# A minibinder against an AP complex mu/sigma subunit domain-containing protein

The binder covers a mostly helical surface of its target, an AP complex mu/sigma subunit domain-containing protein. Aliphatic and aromatic side chains line the C-terminal stretch of the target sequence, and a neighboring helix adds several glutamates.

Target sequence: MIEDLLIINESGALLYNWHPQGFISNGKEDLLSGFLTAINSFATVERGEDIKSLKLRETQIIFERYDELFQKLTFVITTKNEELIEILHAVLHELMEKFPKLFHDSLNREFNGLVTIFRKFDPYMEEIIKSYGLDIVDTILKQVDKGGALKAVIFFIIF

The starting design is a 93-residue minibinder with four helices: SSKDDIKKLFRYLAKKLKEAGINEFGDAVDEVVDKGSFSLDEVLEIFEKLVSKAAEKDGSSEEEKEQAIKEAKELAKEHYKKNGGWEPKKYRQ

Co-folded model of the target and the binder:
């Protein structure tokens, strides 16, 4: 469902990243954040627009901008489930309400190069995922893919 | 609203279950989204049907099927005893 979740600033620094349980990262999140920042800067400078999405062959990358603080933020989700784009934008909007509020003082000043404070967002991220049911739906579908229909039904019943 | 988003996600789940050939599970998920509340008897019937069909699809023994049905019914009864009724969790509304 969600593969990558990133929060980056205008300089391309990766402030926060999150992956669902059991996701194995390829370790290239910093490269992705730099690439997305460059493409978004090109769109802004050349066309006066913000990129809303980028579609690869199998992956969709969705963006939301938050410009209300000294550091301009881009919230990013990548997914292979095109049908979930609206829901994932809703997740991004909830992030945009909570992340800048929690870290206001750090984000309303020049970036100092330190990102470890943003790990404090992890429990808030988990609450957001649970509030949409994304964790249980992902669990059910993974059990179905393993051929565990009975386990998938039990997870649904417990939820 | 977030309720509409949760409903859309469970509609997607129902669609994917049907694409995987588990039509009864997909239909039950859609019914939960559509109706929103159930009597204990309705929940017991739905859970028994779902667990029975899923156990058959997995190739489970009759003993495994019976035990899973019993456990699902126990969970439904405990929920009703605790809450005085069945309502989907906030995340499912």
């Amino acid at each position: 469902m969600i593969e990558d979740l990133l929060i980056i600033n205008e300089s391309g620094a990766l402030l926060y990243n999150w992956h669902p349980q059991g996701f194995i990262s390829n370790g290239k999140e910093d490269l992705l954040s730099g690439f997305l920042t460059a493409i978004n800067s090109f769109a802004t400078v050349e066309r006066g627009e913000d990129i809303k999405s980028l579609k690869l062959r199998e992956t969709q990358i969705i963006f939301e901008r938050y410009d209300e603080l000294f550091q301009k933020l881009t919230f990013v989700i990548t997914t292979k489930n095109e049908e979930l784009i609206e829901i994932l934008h809703a997740v991004l909007h909830e992030l945009m309400e909570k992340f800048p509020k929690l870290f206001h003082d750090s984000l309303n000043r020049e970036f100092n190069g330190l990102v470890t404070i943003f790990r404090k967002f992890d429990p808030y991220m988990e609450e957001i995922i649970k509030s949409y049911g994304l964790d249980i739906v992902d669990t059910i579908l993974k059990q179905v893919d393993k051929g565990g229909a009975l386990k998938a039904v039990i997870f649904f019943i417990i939820f | 609203s977030s309720k509409d988003d949760i409903k859309k996600l469970f509609r997607y789940l129902a669609k994917k279950l049907k694409e995987a050939g588990i039509n009864e599970f997909g239909d039950a998920v859609d019914e939960v989204v559509d109706k929103g509340s159930f009597s204990l008897d309705e929940v017991l019937e739905i859970f028994e049907k779902l667990v029975s069909k899923a156990a058959e699809k997995d190739g489970s023994s009759e003993e495994e099927k019976e035990q899973a049905i019993k456990e699902a019914k126990e969970l439904a009864k405990e929920h009703y005893k605790k809450n005085g009724g069945w309502e989907p969790k906030k995340y499912r509304q």

All structures and binding effects described here come from prediction, and none from measurement. Each step tests one or more binder mutations against the reference, the best design up to that point.

## Helix 3 and the target's C-terminal region

Step 1 makes p.Phe47Ala in binder helix 3, where the phenylalanine rests against target Ile157. The mutation is computed to be favorable and enters the reference. Alanine still reaches Ile157, while binder Leu75 loses that contact and binder Pro88 meets target Phe159. The ring is probably bulkier than this site needs, and a methyl group may let the surfaces settle together more easily.

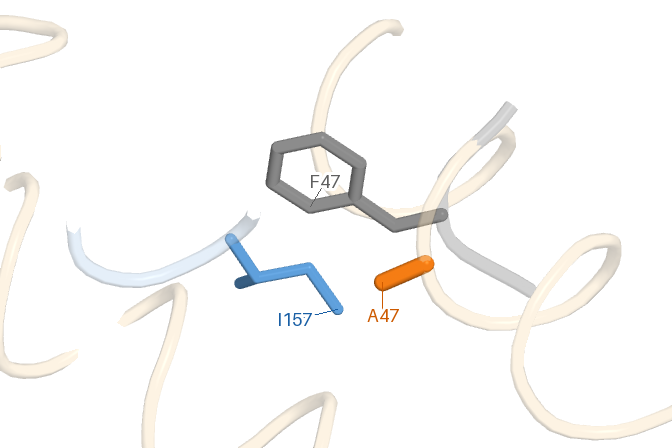
The p.Phe47Ala site, with the old side chain in gray, the new one in orange and target Ile157 in blue. The close-ups each come from a single predicted structure, whose polar contacts are dashed; the text counts only contacts that most of the models share.

## Along helix 1

Step 2, p.Ser2Lys, replaces a serine that has no stable contact with the target. This change is computed to be favorable, and it is carried forward. The lysine forms a salt bridge with target Glu94, hydrogen-bonds to target Ser131 and lies against both Ser131 and Tyr132. Its reach and positive charge appear to outweigh the contacts lost between binder Asp5 and target Tyr132 and between binder Lys8 and target Ile87.

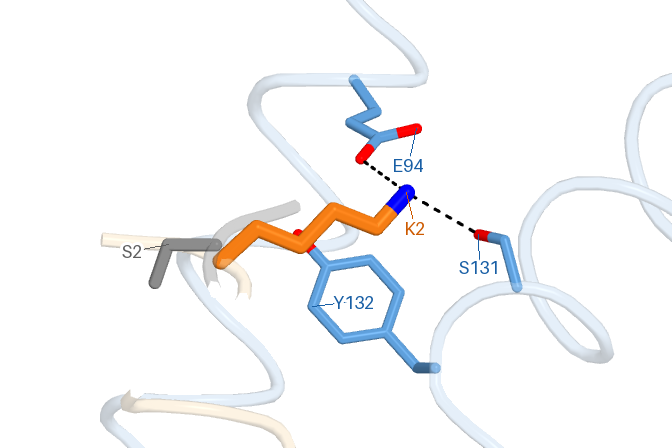
The p.Ser2Lys site with target Glu94, Ser131 and Tyr132.

In step 3, p.Lys16Ser shortens a side chain that leans on target Leu141. The computed effect is neutral, so the reference keeps lysine. Serine only grazes Leu141, and binder Asp5 returns to target Tyr132. Either the lysine's contact contributes little or the regained one offsets it.

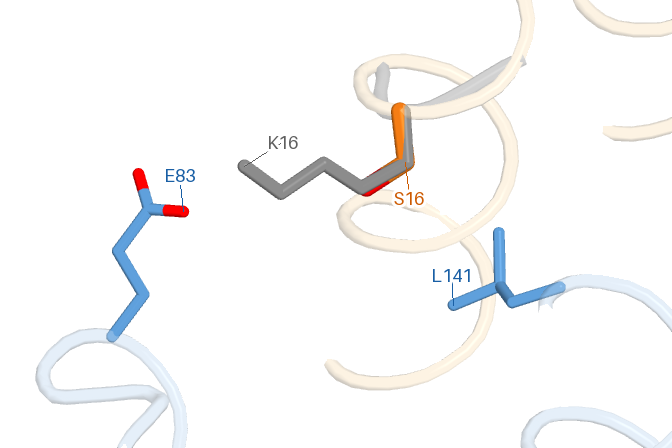
The p.Lys16Ser site with target Glu83 and Leu141.

Binder Ile6 sits against target Tyr132, and step 4 changes it with p.Ile6Gln. The mutation is computed to be neutral and is not retained. Glutamine stays on Tyr132 and adds a hydrogen bond to the backbone of target Ser131. Binder Asp5 also meets Tyr132, but binder Phe10 leaves target Phe159. The new bond may only repay the cost of taking an amide out of water.

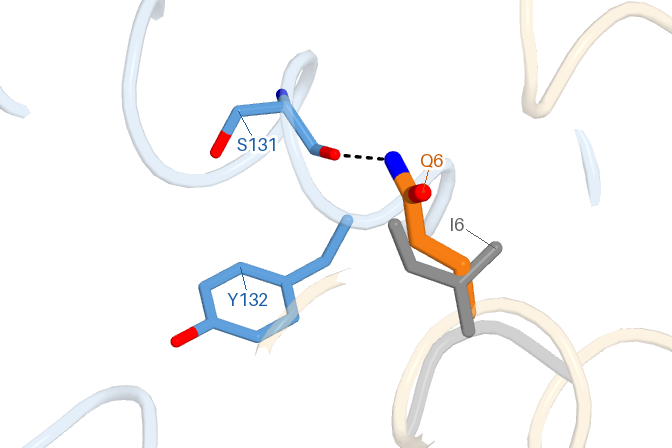
The p.Ile6Gln site with target Ser131 and Tyr132.

## The nonpolar face and its borders

Step 5 introduces p.Val29Asn in helix 2, where valine contacts the ring of target Phe156. It is computed to be strongly unfavorable, and valine stays. The variant cannot be placed reliably on the target, so its contacts are unknown. A polar amide is plausibly a poor substitute for a hydrophobic side chain beside this ring.

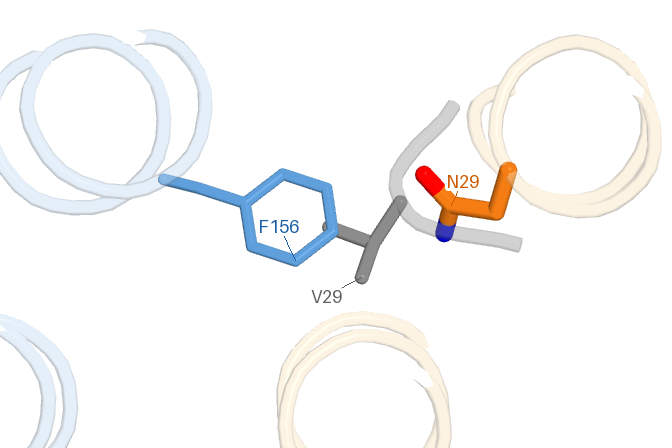
The p.Val29Asn site with target Phe156.

Step 6 pairs p.Lys2Arg with p.Leu50Phe. The lysine engages target Glu94, Ser131 and Tyr132, while the leucine, in helix 3, lies against target Val153 and Phe156. Together the mutations are computed to be unfavorable, and neither is kept. Arginine preserves the salt bridge and packing but lacks the hydrogen bond to Ser131, and phenylalanine merely brushes Val153. Binder Phe25 also loses target Ile140, binder Trp86 stops packing against target Phe156, and binder His79 loses its hydrogen bond to the target Phe159 backbone. The larger ring may disturb the fit, although the two mutations' effects cannot be separated.

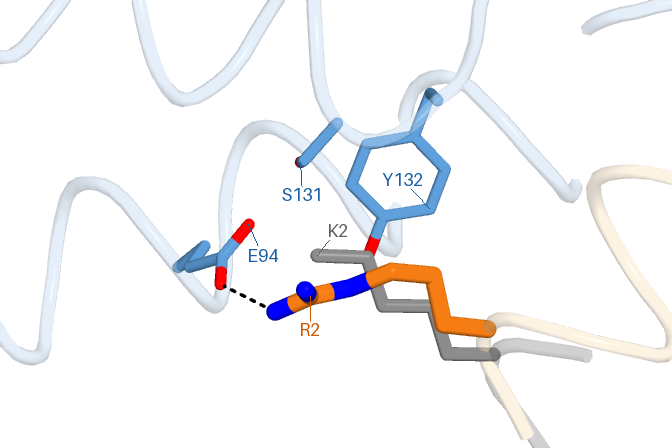
The p.Lys2Arg site with target Glu94, Ser131 and Tyr132.

In step 7, p.Leu17Lys replaces a helix 1 leucine that only lightly contacts target Ile140 and Val144. The result is computed to be strongly unfavorable, leaving the reference unchanged. No dependable model of the complex emerges. Such light contacts do not explain so large an effect, but a charge may be costly in these nonpolar surroundings, or the leucine may support the binder's own fold.

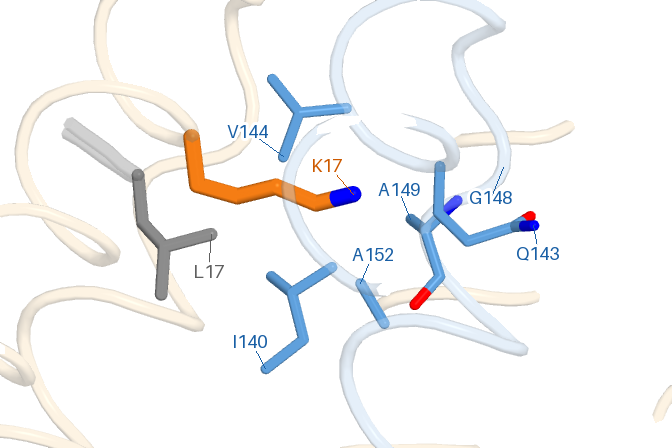
The p.Leu17Lys site with target Ile140, Gln143, Val144, Gly148, Ala149 and Ala152.

Step 8 combines p.Ser60Tyr and p.His79Asn. The serine, in a loop, has no lasting target contact, while the helix 4 histidine touches target Ile158 and hydrogen-bonds to the backbone of Ile158 and Phe159. The pair is computed to be favorable, and both join the reference. Tyrosine now covers target Leu150, which binder Ala68 leaves. Asparagine keeps the packing and hydrogen bond at Ile158 only, and binder Lys90 reaches target Phe159. Added nonpolar contact and a more compact hydrogen-bonding group could each help, so neither mutation can take sole credit.

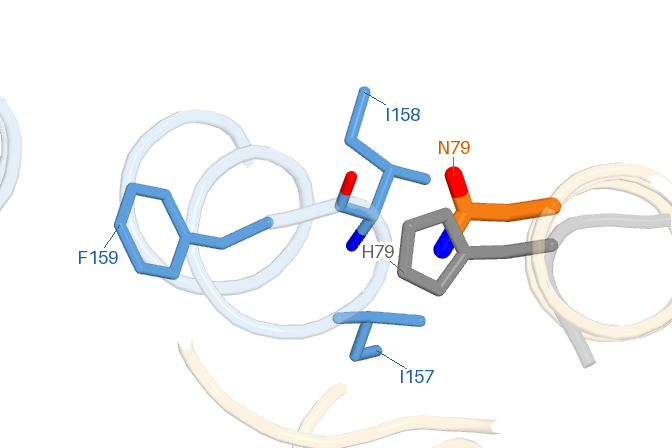
The p.His79Asn site with target Ile157, Ile158 and Phe159.

Step 9, p.Leu17Asp, returns to the leucine that skims target Ile140 and Val144. This mutation is computed to be strongly unfavorable and is dropped. Again the binder has no reliable placement. Since both charges fare badly, the likely problem is the loss of hydrophobic character, perhaps compounded by aspartate's poor fit in helices.

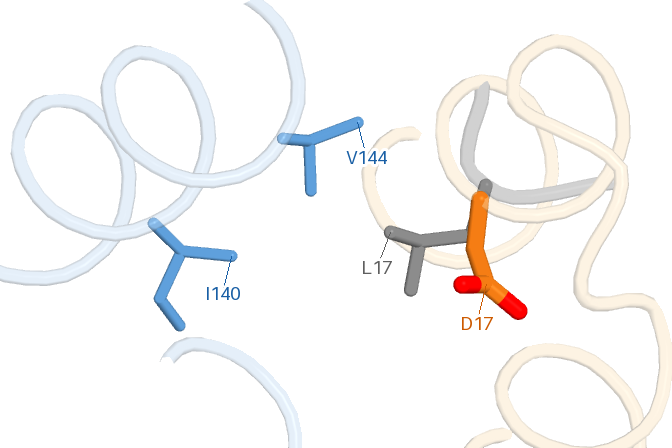
The p.Leu17Asp site with target Ile140 and Val144.

## Flanking contacts from helices 1 and 4

In step 10, p.Asp5Tyr enlarges a residue in marginal contact with target Ile87, Ala90 and Tyr132. It is computed to make no appreciable difference, and aspartate remains. Tyrosine fits more closely against those residues and reaches target Glu86, while binder Lys16 loses target Leu141. The extra contact may be too exposed to add much, or may be offset by that loss.

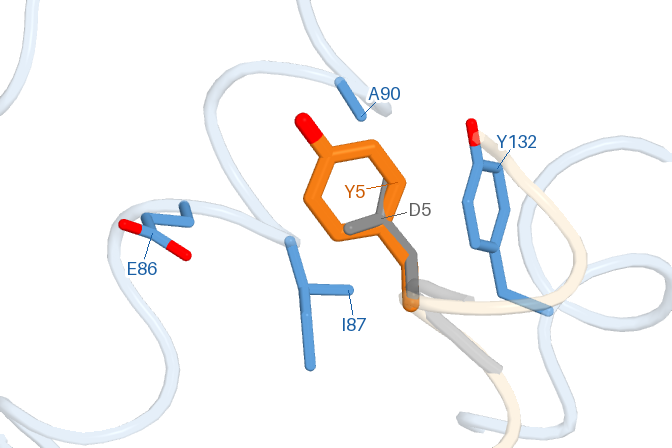
The p.Asp5Tyr site with target Glu86, Ile87, Ala90 and Tyr132.

Step 11 applies p.Asn79Gln to the asparagine that touches target Ile158 and hydrogen-bonds to its backbone. The longer amide is computed to be unfavorable, so the reference stands. Glutamine loses the bond and hardly touches Ile158. Binder Lys90 leaves target Phe159, although binder Ala54 and Leu75 gain contacts with target Val153 and Ile158, respectively. The extra methylene probably leaves the amide poorly positioned against the target.

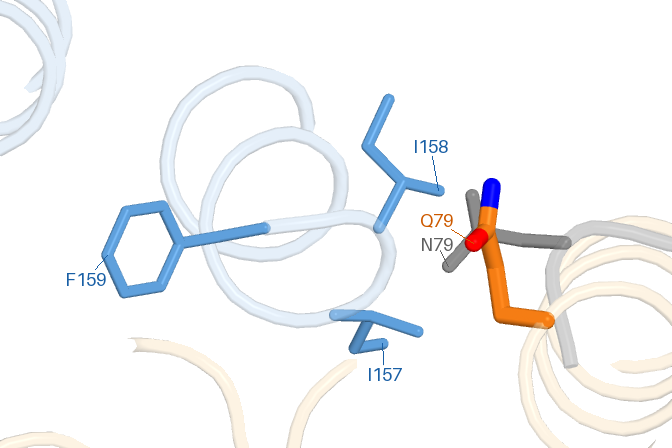
The p.Asn79Gln site with target Ile157, Ile158 and Phe159.

## The binder's C-terminal loop

Step 12 makes p.Arg92Phe at a loop position with no persistent target contact. The substitution is computed to be favorable and is adopted. Phenylalanine has no persistent contact either, so direct interactions do not explain the result. Neighboring binder Tyr91, however, now hydrogen-bonds to the backbone of target Lys130 and rests on target Gly133. Binder Leu9 gives up Gly133, and binder Lys90 gives up target Phe159. The benefit may come from a repositioned loop.

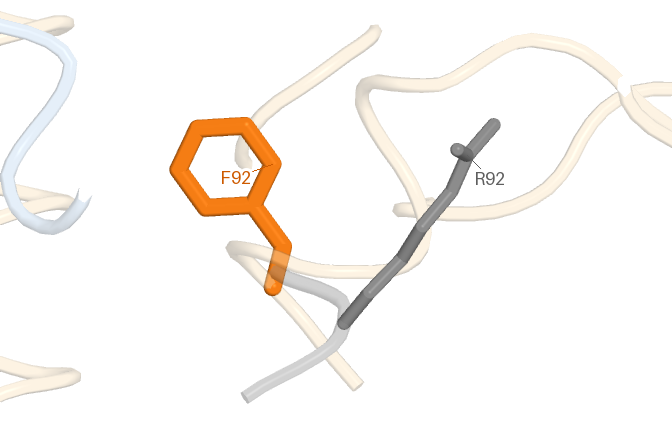
The p.Arg92Phe site, with the old binder laid onto the new pose and no target residue close enough to be drawn.

In step 13, p.Glu87Pro replaces a loop glutamate lying against target Phe159. Proline is computed to be favorable here and becomes part of the reference. It keeps the Phe159 contact, which binder Trp86 now shares, and binder Tyr91 gains target Tyr132. Binder Asp58 loses its hydrogen bond to the target Leu150 backbone. Proline may hold the loop in a suitable shape while offering the aromatic ring a nonpolar partner.

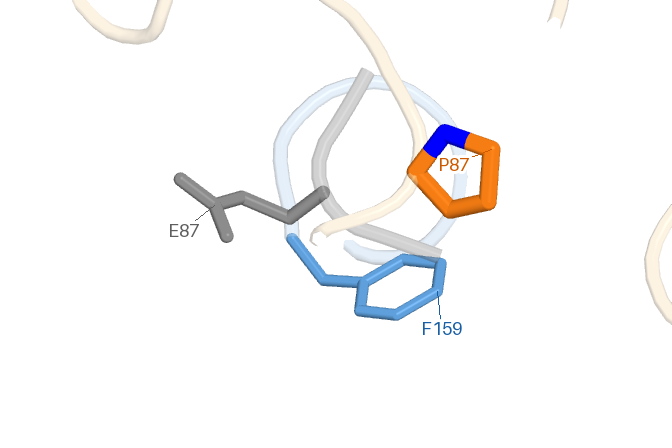
The p.Glu87Pro site with target Phe159.

## Around the target's C-terminal helix

Step 14, p.Val32Met, lengthens a helix 2 side chain that contacts target Phe156. Its computed effect is neutral, and the reference retains valine. Methionine spans target Phe156 and Phe159, while binder Phe10 gains target Gly133 and binder Asp5 loses target Ile87. Valine seems to supply enough hydrophobic contact already.

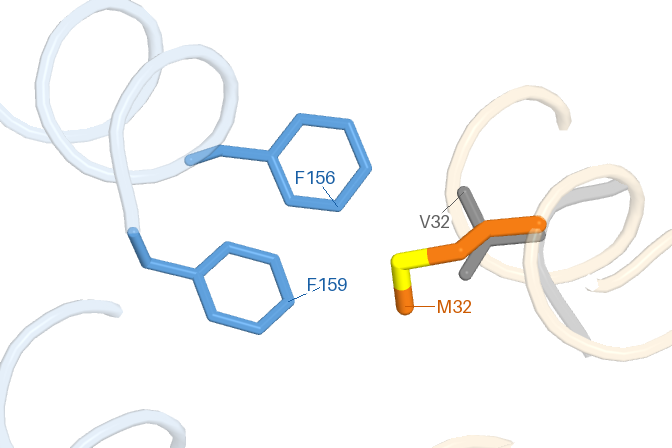
The p.Val32Met site with target Phe156 and Phe159.

Step 15 joins p.Tyr60Leu with p.Asn79Ala. The tyrosine lies on target Leu150, and the asparagine both touches and hydrogen-bonds to target Ile158. The combination is computed to be neutral and is not carried forward. Leucine makes only glancing contact with Leu150, and alanine touches Ile158 without the bond. Binder Ala54 gains target Val153, binder Asp58 contacts target Ala149 and bonds to its backbone, and binder Trp86 loses its bond to the target Phe156 backbone. These shifts may cancel out, suggesting that the hydrogen bond from binder position 79 is dispensable in this combination.

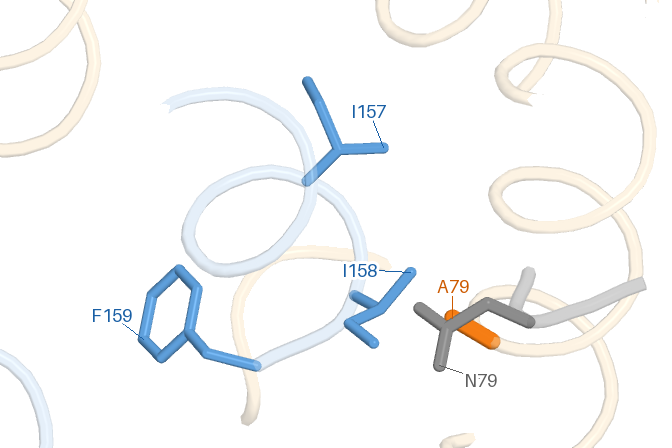
The p.Asn79Ala site with target Ile157, Ile158 and Phe159.

## The whole interface

The best design overall is the reference from step 13, carrying p.Ser2Lys, p.Phe47Ala, p.Ser60Tyr, p.His79Asn, p.Glu87Pro and p.Arg92Phe. It is computed to be far more favorable than the start, and its interface is predicted with confidence.

Final sequence: SKKDDIKKLFRYLAKKLKEAGINEFGDAVDEVVDKGSFSLDEVLEIAEKLVSKAAEKDGYSEEEKEQAIKEAKELAKENYKKNGGWPPKKYFQ

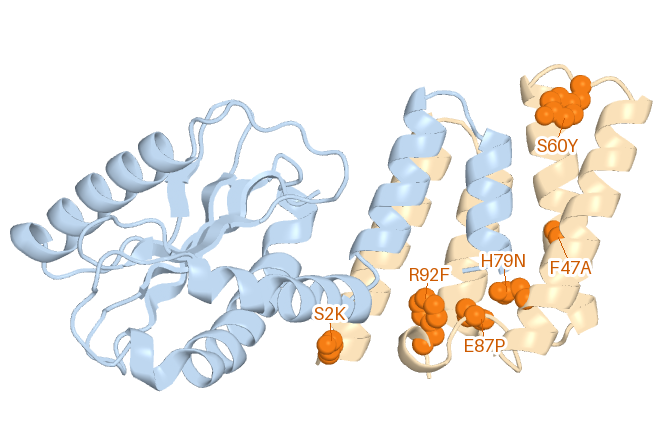
The whole final complex, with the target in pale blue, the binder in pale orange and side chains that differ from the start as orange spheres.

The predictions favor a hydrophobic center with well-placed polar contacts around it. Binder Leu9, Phe10 and Leu13 gather around target Val137, while binder Phe25, Val29, Val32, Leu50 and Trp86 surround target Phe156. Among the positions tested, binder residues 17 and 29 appear to need nonpolar side chains, 32 accepts valine or methionine, and 47 does better with alanine than with phenylalanine.

Toward the edges, the favored design pairs binder Lys2, Lys8 and Lys15 with target Glu94, Glu86 and Glu83, respectively, though only position 2 is varied here. Binder Tyr60 and Asn79 are favored as a pair. In the binder's C-terminal loop, the predictions prefer proline at 87 and phenylalanine at 92, with Tyr91 lying against the target.

They argue against a charge at binder position 17, asparagine at 29, glutamine at 79, and arginine at 2 combined with phenylalanine at 50. They also give little reason to add contacts for their own sake, since extra ones from binder positions 5, 6 and 32 leave predicted binding about the same.